# Tuning a minibinder against a Flavobacteriaceae ester cyclase

The target is an ester cyclase from Flavobacteriaceae.

Target sequence: MKLIGLLLTLFTMVMLSCKNNDQLQADGYSEQERLIVTNFGNFIEASWNEKNMDTLKSVSSENYIRNQNGIQVASNQSEMQALMNVYFMGFPDAKMTIDTIVVKDQQLFTRWTFNGTNTGVFGGTPATGKKISLSGCATTTFNTKGKMTQENVYYNELELLQQLGYTLVPPVLE

Starting binder sequence: SSFFFVSVDVDVDVDDDDIIITFVVTARDDDGRIYQFAGALIIDKKNKKVTFKPIFPFPRRRR

Here is the predicted structure of the unmutated complex.
Amino acid sequence: MKLIGLLLTLFTMVMLSCKNNDQLQADGYSEQERLIVTNFGNFIEASWNEKNMDTLKSVSSENYIRNQNGIQVASNQSEMQALMNVYFMGFPDAKMTIDTIVVKDQQLFTRWTFNGTNTGVFGGTPATGKKISLSGCATTTFNTKGKMTQENVYYNELELLQQLGYTLVPPVLE
Amino acid sequence: SSFFFVSVDVDVDVDDDDIIITFVVTARDDDGRIYQFAGALIIDKKNKKVTFKPIFPFPRRRR
Repeated sequence: MKLIGLLLTLFTMVMLSCKNNDQLQADGYSEQERLIVTNFGNFIEASWNEKNMDTLKSVSSENYIRNQNGIQVASNQSEMQALMNVYFMGFPDAKMTIDTIVVKDQQLFTRWTFNGTNTGVFGGTPATGKKISLSGCATTTFNTKGKMTQENVYYNELELLQQLGYTLVPPVLE
Repeated sequence: SSFFFVSVDVDVDVDDDDIIITFVVTARDDDGRIYQFAGALIIDKKNKKVTFKPIFPFPRRRR
């Protein structure tokens, strides 16, 4: 009689302990969320700011997907590396800053600022010499190993173009 | 109409798994208009594949 009751009591205490540990981190990151935030920080500082492409391969999945303004621009790590190289050619002094970060489960929401000077070839025109400061937001999804699997990046492209010296012409009516 | 090849800016990344050749080509037509396009050759050494990927810094949907 007492052995089965003791086993059930022990099992219940273990289940309550596990639940209580999860609830103790209401204002903090879970262990998984901390891994995600750390890996994202390495992506920003090492890959973007230090241009270390080896770190891109360590913080992302091979089938990483990048969307910009709702359009897919990379379908794997290697295409993302090539895209980043184009930004580095156009803006050799590029600096990415994360202004706000919110993590929940396997996702980050960020507000970011990209700063650079257009001293290299970029965007279908010769270098303009213009300094840009472009803000936007993104969602980033991670797998259970803490690697990035997808980014959806949004920014005001008209603002970027105008900072680079593009102008709007009125539409042709008729 | 014809165009002139003006320049190529190239970056080459080599590691154990792949070679990535990122380039920007600049050309000029008879009227002096400048054209630039970016792209990459991605050489996957493990799977023995070569892929060309055009890169559009200002991506747009086609109408």

All structures and binding changes described here come from a computational model's assessment of each variant, not from measurement.

## Step 1: D9N + D11G + K53L + R61H

Binder D9 touches target V121, D11 hydrogen-bonds to target N85, K53 forms a salt bridge with target E79, and R61 grazes target I71. The set is predicted to be damaging, so the starting binder remains the parent sequence. The variant cannot be placed reliably, perhaps because it gives up polar pairings.

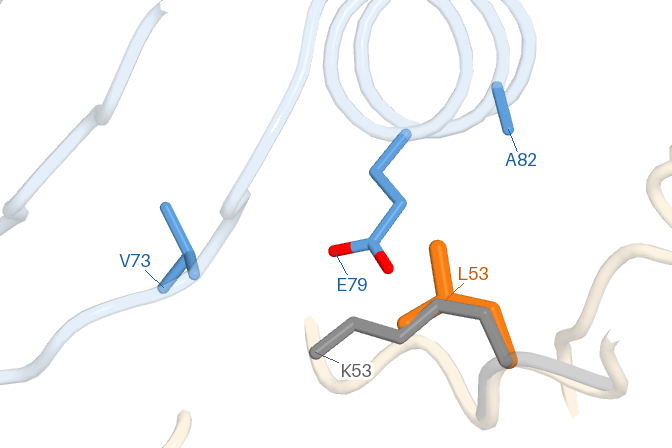
K53L near target V73, E79 and A82, with the old side chain gray, the new orange and target residues blue. Here and below, any dashes link polar atoms that lie close in one sampled model; some don't hold up in repeat predictions, and the text doesn't count them.

## Step 2: D11H + I20T + T22E + Q36M

Binder D11 and T22 hydrogen-bond to target N85, I20 rests against target S78 and Q81, and Q36 bonds to target T125's backbone. The modelled interaction gets weaker. With the geometry uncertain, no single mutation can be blamed.

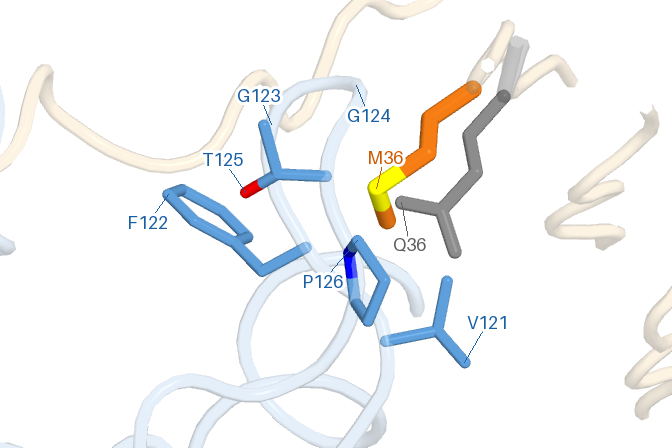
Q36M, overlaid on the parent pose, beside target V121 through P126.

## Step 3: D15L + D18L + F58G + R60Q

Binder D15 and D18 pair with target K57, F58 nestles among target F122, L160, L161 and L164, and R60 brushes target I71. These mutations are predicted to be damaging. No dependable arrangement emerges, plausibly because both salt bridges to K57 and a large hydrophobic side chain disappear.

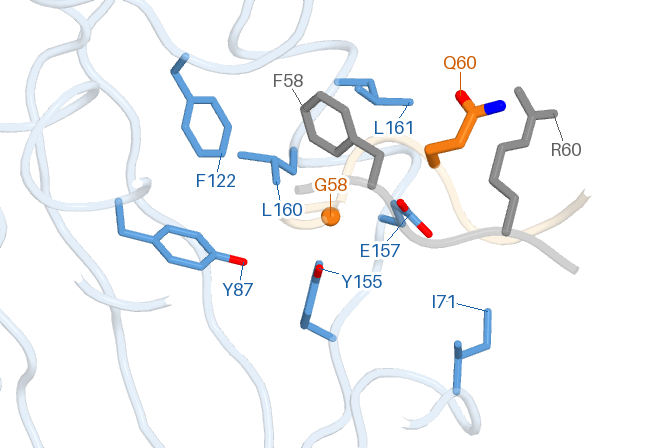
F58G + R60Q near target I71, F122, L160 and L161.

## Step 4: D9V + Q36V + I55Y + P57Q

Binder D9 and Q36 touch target V121, I55 meets target A82, L83 and V86, and P57 lies against target F122 and G123. Again the modelled interaction weakens. The binder's placement is too doubtful to show why.

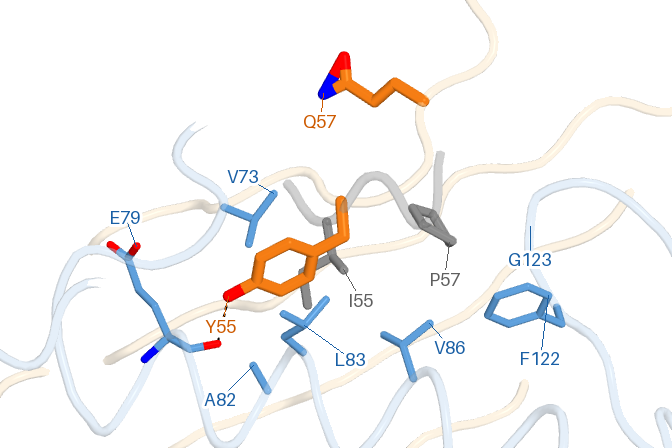
I55Y + P57Q near target A82, L83, V86 and F122.

## Step 5: V10A + V24L + A40E

Binder V24 contacts target V121, while V10 and A40 skim target M89 and A82, respectively. The combination is predicted to be damaging. Its structure is unreliable, though a glutamate may fit poorly beside nonpolar A82.

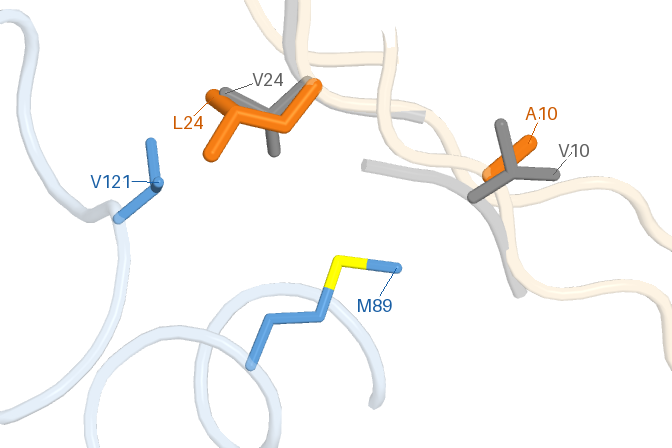
V24L + V10A, overlaid on the parent pose, near target M89 and V121.

## Step 6: D9E + D11I + D18E + P57F

Binder D9 touches target V121, D11 bonds to target N85, D18 engages target K57 and S78, and P57 meets target F122 and G123. The modelled interaction gets stronger, and this becomes the parent sequence.

The longer acids keep their partners, while binder I11 lies against target N85 and M89. Isoleucine's fit with the greasy methionine may help, but it is not tested alone. Binder F57 makes no consistent contact here.

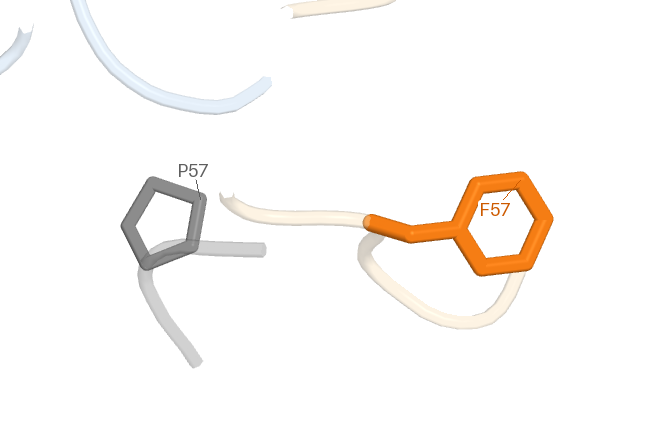
P57F, with the old binder overlaid on the new pose and no target residue close enough to draw.

## Step 7: E9D + I11D + K53R

Binder E9 touches target V121, I11 covers target N85 and M89, and K53 pairs with target E79. The changes are predicted to be severely damaging. The binder finds no convincing position, possibly because a charge again replaces the hydrophobic partner of target M89.

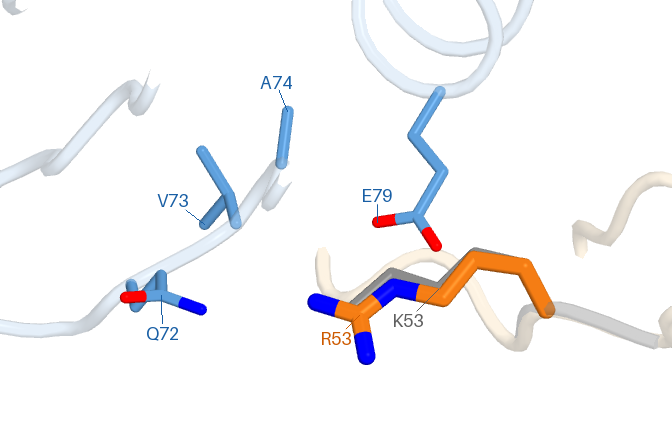
K53R near target Q72, V73, A74 and E79.

## Step 8: V10Q + T22W + K53H + F56M

Binder T22 sits against target A82, N85 and M89, and K53 pairs with target E79; binder V10 and F56 make little or no contact. The modelled interaction gets much weaker. No trustworthy structure results, but tryptophan may be too bulky for the threonine's space.

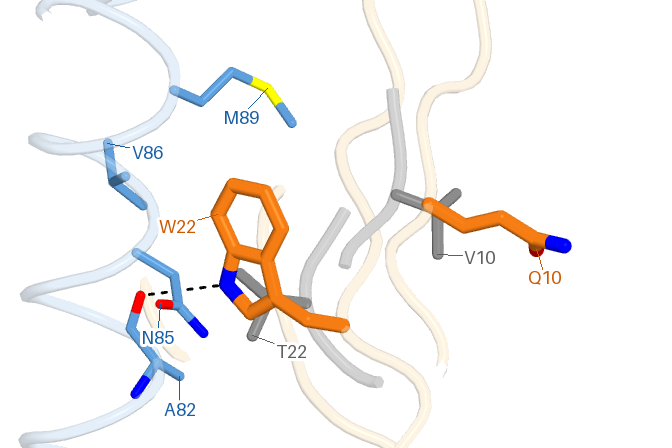
T22W + V10Q near target A82, N85, V86 and M89.

## Step 9: I11L + E18H + I55F

Binder I11 contacts target N85 and M89, E18 engages target K57 and S78, and I55 meets target A82, L83 and V86. Together the mutations are predicted to be damaging. Binder L11 and F55 retain those neighbors, but H18 loses both the salt bridge and the hydrogen bond, a likely cost.

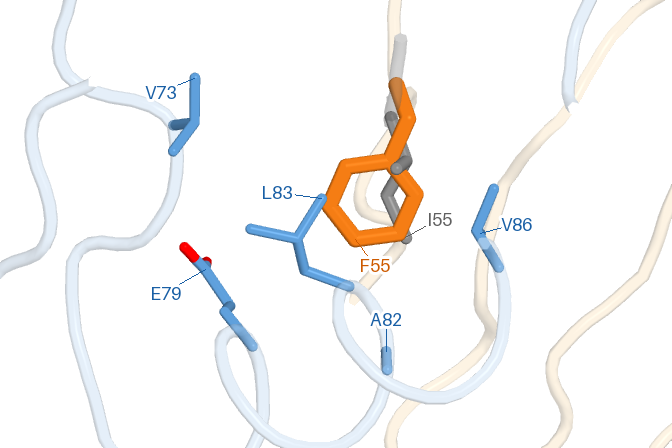
I55F near target A82, L83 and V86.

## Step 10: D15E + I55M + R61P

Binder D15 pairs with target K57, I55 covers target A82, L83 and V86, and R61 has no regular partner. The modelled interaction weakens. Binder M55 keeps the hydrophobic contacts. E15 keeps the salt bridge and bonds to target Q81, but also approaches target D54, where like charges may repel.

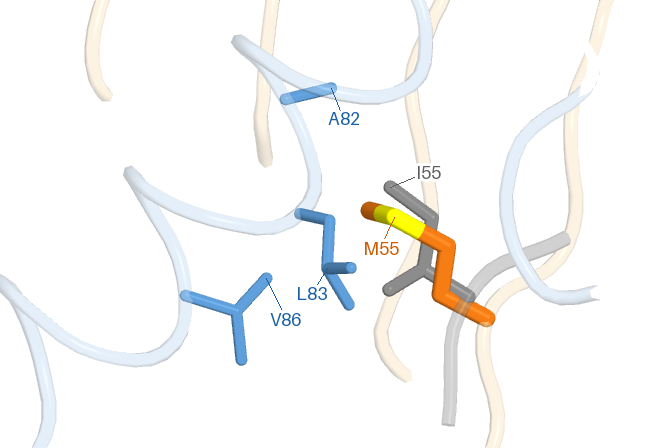
I55M beside target A82, L83 and V86.

## Step 11: I55F

Binder I55, in a loop, faces the helical patch of target A82, L83 and V86. Phenylalanine alone is predicted to be advantageous and joins the parent sequence.

The ring meets the same residues and may seat the binder better: binder Q36 and K53 gain hydrogen bonds to the backbones of target F122 and V73, respectively. This points to I11L, E18H or both as the liability in step 9.

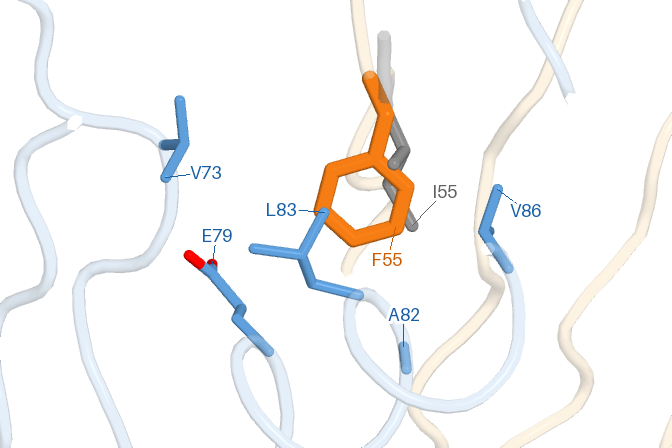
I55F among target V73, E79, A82, L83 and V86.

## Step 12: D15A + F23S + I42S

Binder D15 pairs with target K57, F23 grazes target M89, and I42 leans on target S78 and E79. A far weaker modelled interaction follows. The placement is uncertain; besides removing a salt bridge, the set may loosen the binder's sheet by stripping hydrophobic side chains from its strands.

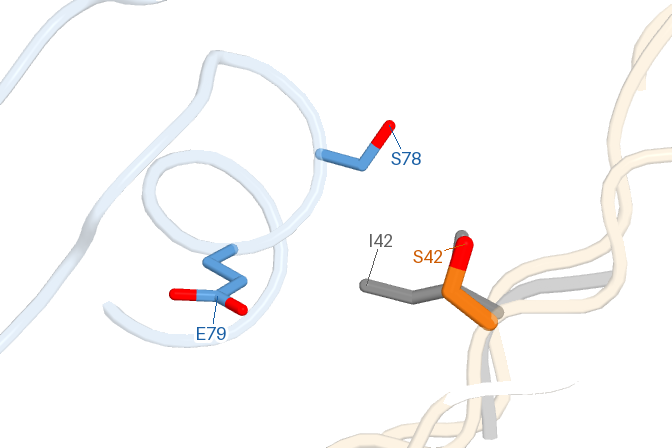
I42S beside target S78 and E79.

## Step 13: V24M + Q36Y + K53I

Binder V24 touches target M89, V121 and G123, Q36 bonds to the backbones of target F122 and T125, and K53 engages target V73 and E79. The set is predicted to be damaging. Binder M24 adds target F122, and Y36 lies along target V121, G124 and P126. Losing the hydrogen bonds and salt bridge may outweigh this packing.

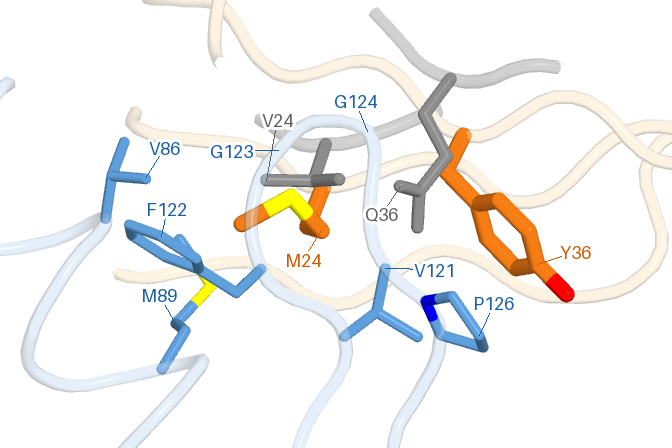
Q36Y + V24M near target M89, V121, F122 and P126.

## Step 14: Q36Y + N47K + F58P

Binder Q36 bonds to target F122 and T125, N47 has no stable contact, and F58 touches target F122, G124, E157, L160 and L161. The modelled interaction gets stronger, and all three mutations enter the parent sequence.

Binder Y36 spans target V121 through G124 and bonds to G123's backbone; glycines leave room for a flat ring. Binder P58 retains target E157 and L161, F57 now lies against target F122, L160, L161 and L164, and P59 regains target I71 and V73. Proline may reshape the loop favorably, but the contributions cannot be separated.

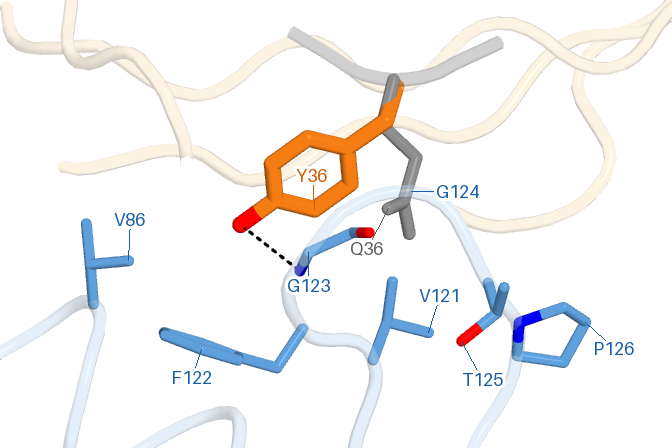
Q36Y beside target V86 and V121 through P126.

## Step 15: P59R

Binder P59 rests on target I71 and V73. Arginine is predicted to be damaging. It finds no lasting partner, and binder P58 also loses its contacts, suggesting that P59 both covers a nonpolar patch and holds the loop in shape.

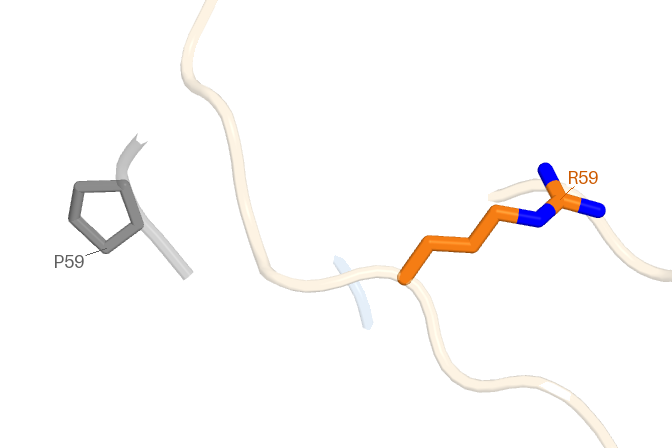
P59R, with the old binder overlaid on the new pose and no target residue within drawing range.

## Step 16: R61Q

Binder R61 lies against target I71. With glutamine, the modelled interaction gets weaker. That contact vanishes, as do those of binder P59, so arginine's long aliphatic stem may help anchor this segment.

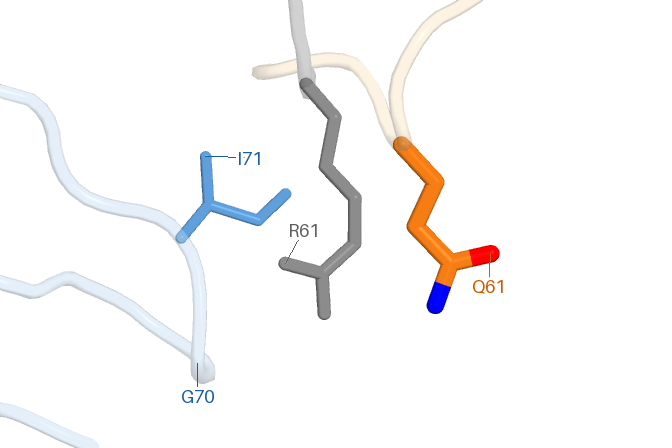
R61Q near target G70 and I71.

## Step 17: F55V

Binder F55 covers target A82, L83 and V86. Valine is predicted to be tolerated, with essentially no change, and the parent sequence keeps F55. Valine reaches only target V86, while binder Y36 gains target T125 and P126, perhaps compensating. The ring appears dispensable in this background.

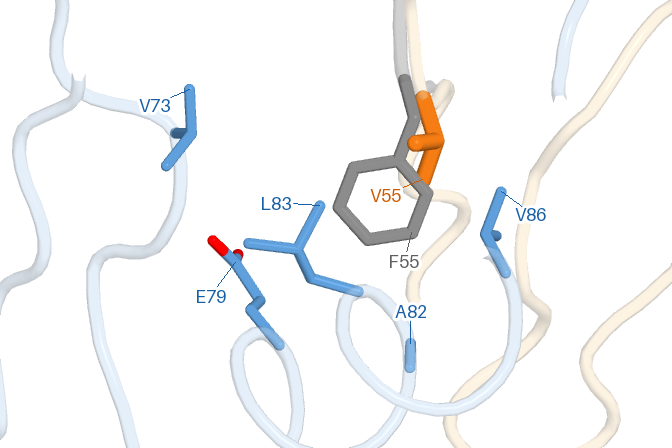
F55V near target A82, L83 and V86.

## Step 18: I11D + K47N + F55I + F57P

Binder I11 and F55 contact the target helix around N85, F57 meets target F122 and the nearby leucines, and K47 lacks a partner. Restoring the starting residues is predicted to be highly damaging. No reliable complex forms in the model, plausibly because several hydrophobic contacts are disturbed together.

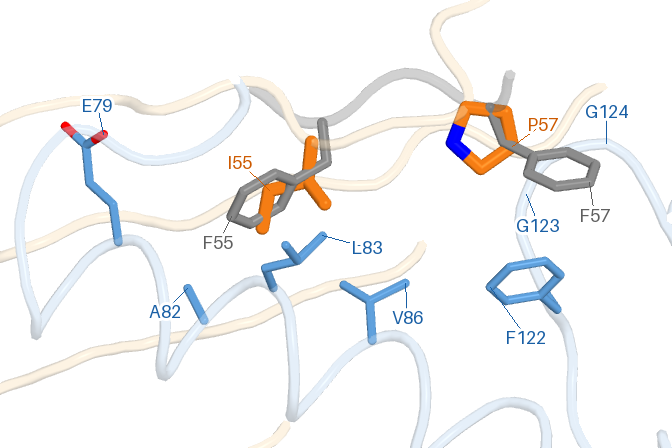
F57P + F55I near target A82, V86, F122 and G123.

## Step 19: E9D + Y36Q + K53R

Binder E9 skims target M89, Y36 covers target V121 through G124, and K53 engages target V73 and E79. The modelled interaction becomes much weaker. Binder R53 preserves lysine's bonds and D9 stays marginal, but Q36 loses target F122 and G123. That makes Y36Q a likely, though unisolated, cause.

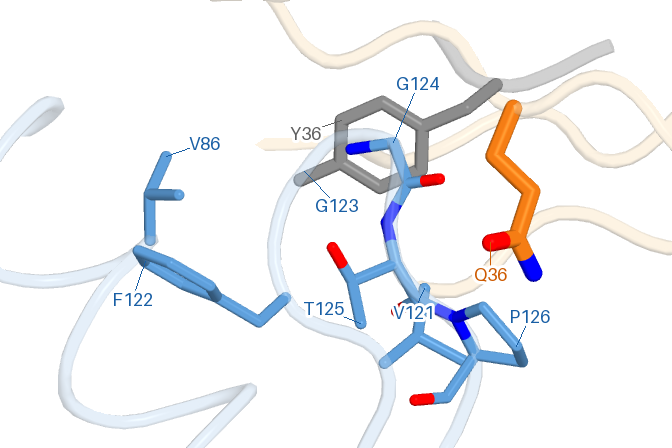
Y36Q beside target V86 and V121 through P126.

## What the predictions favor

The best design comes from step 14 and carries D9E + D11I + D18E + Q36Y + N47K + I55F + P57F + F58P. Its modelled interaction is far stronger than the starting binder's, and its interface is confidently predicted.

Final sequence: SSFFFVSVEVIVDVDDDEIIITFVVTARDDDGRIYYFAGALIIDKKKKKVTFKPFFFPPRRRR

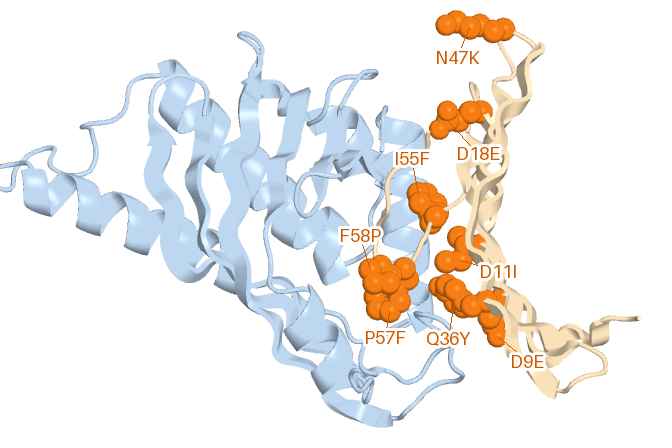
The final complex, with the target pale blue, the binder pale orange and mutated side chains as orange spheres.

Along the target helix from S78 to M89, the predictions favor hydrophobic binder residues: I11, I20, V24, I42, and phenylalanine or valine at 55. Beside them, binder D13 and the compact T22 hydrogen-bond to target N85.

Aromatic residues appear to suit the target's V121 to G124 loop and neighboring leucines, served by binder Y36 and F57. Binder P58 continues that surface, while P59 and R61 cover target I71. The favored charges are acids at binder 15 and 18 for target K57, and lysine at 53 for target E79.

Single mutations argue against P59R and R61Q. Less directly, the combined sets advise against breaking the salt bridges, crowding binder position 22, making its hydrophobic strand residues polar, or restoring D11, Q36 or P57.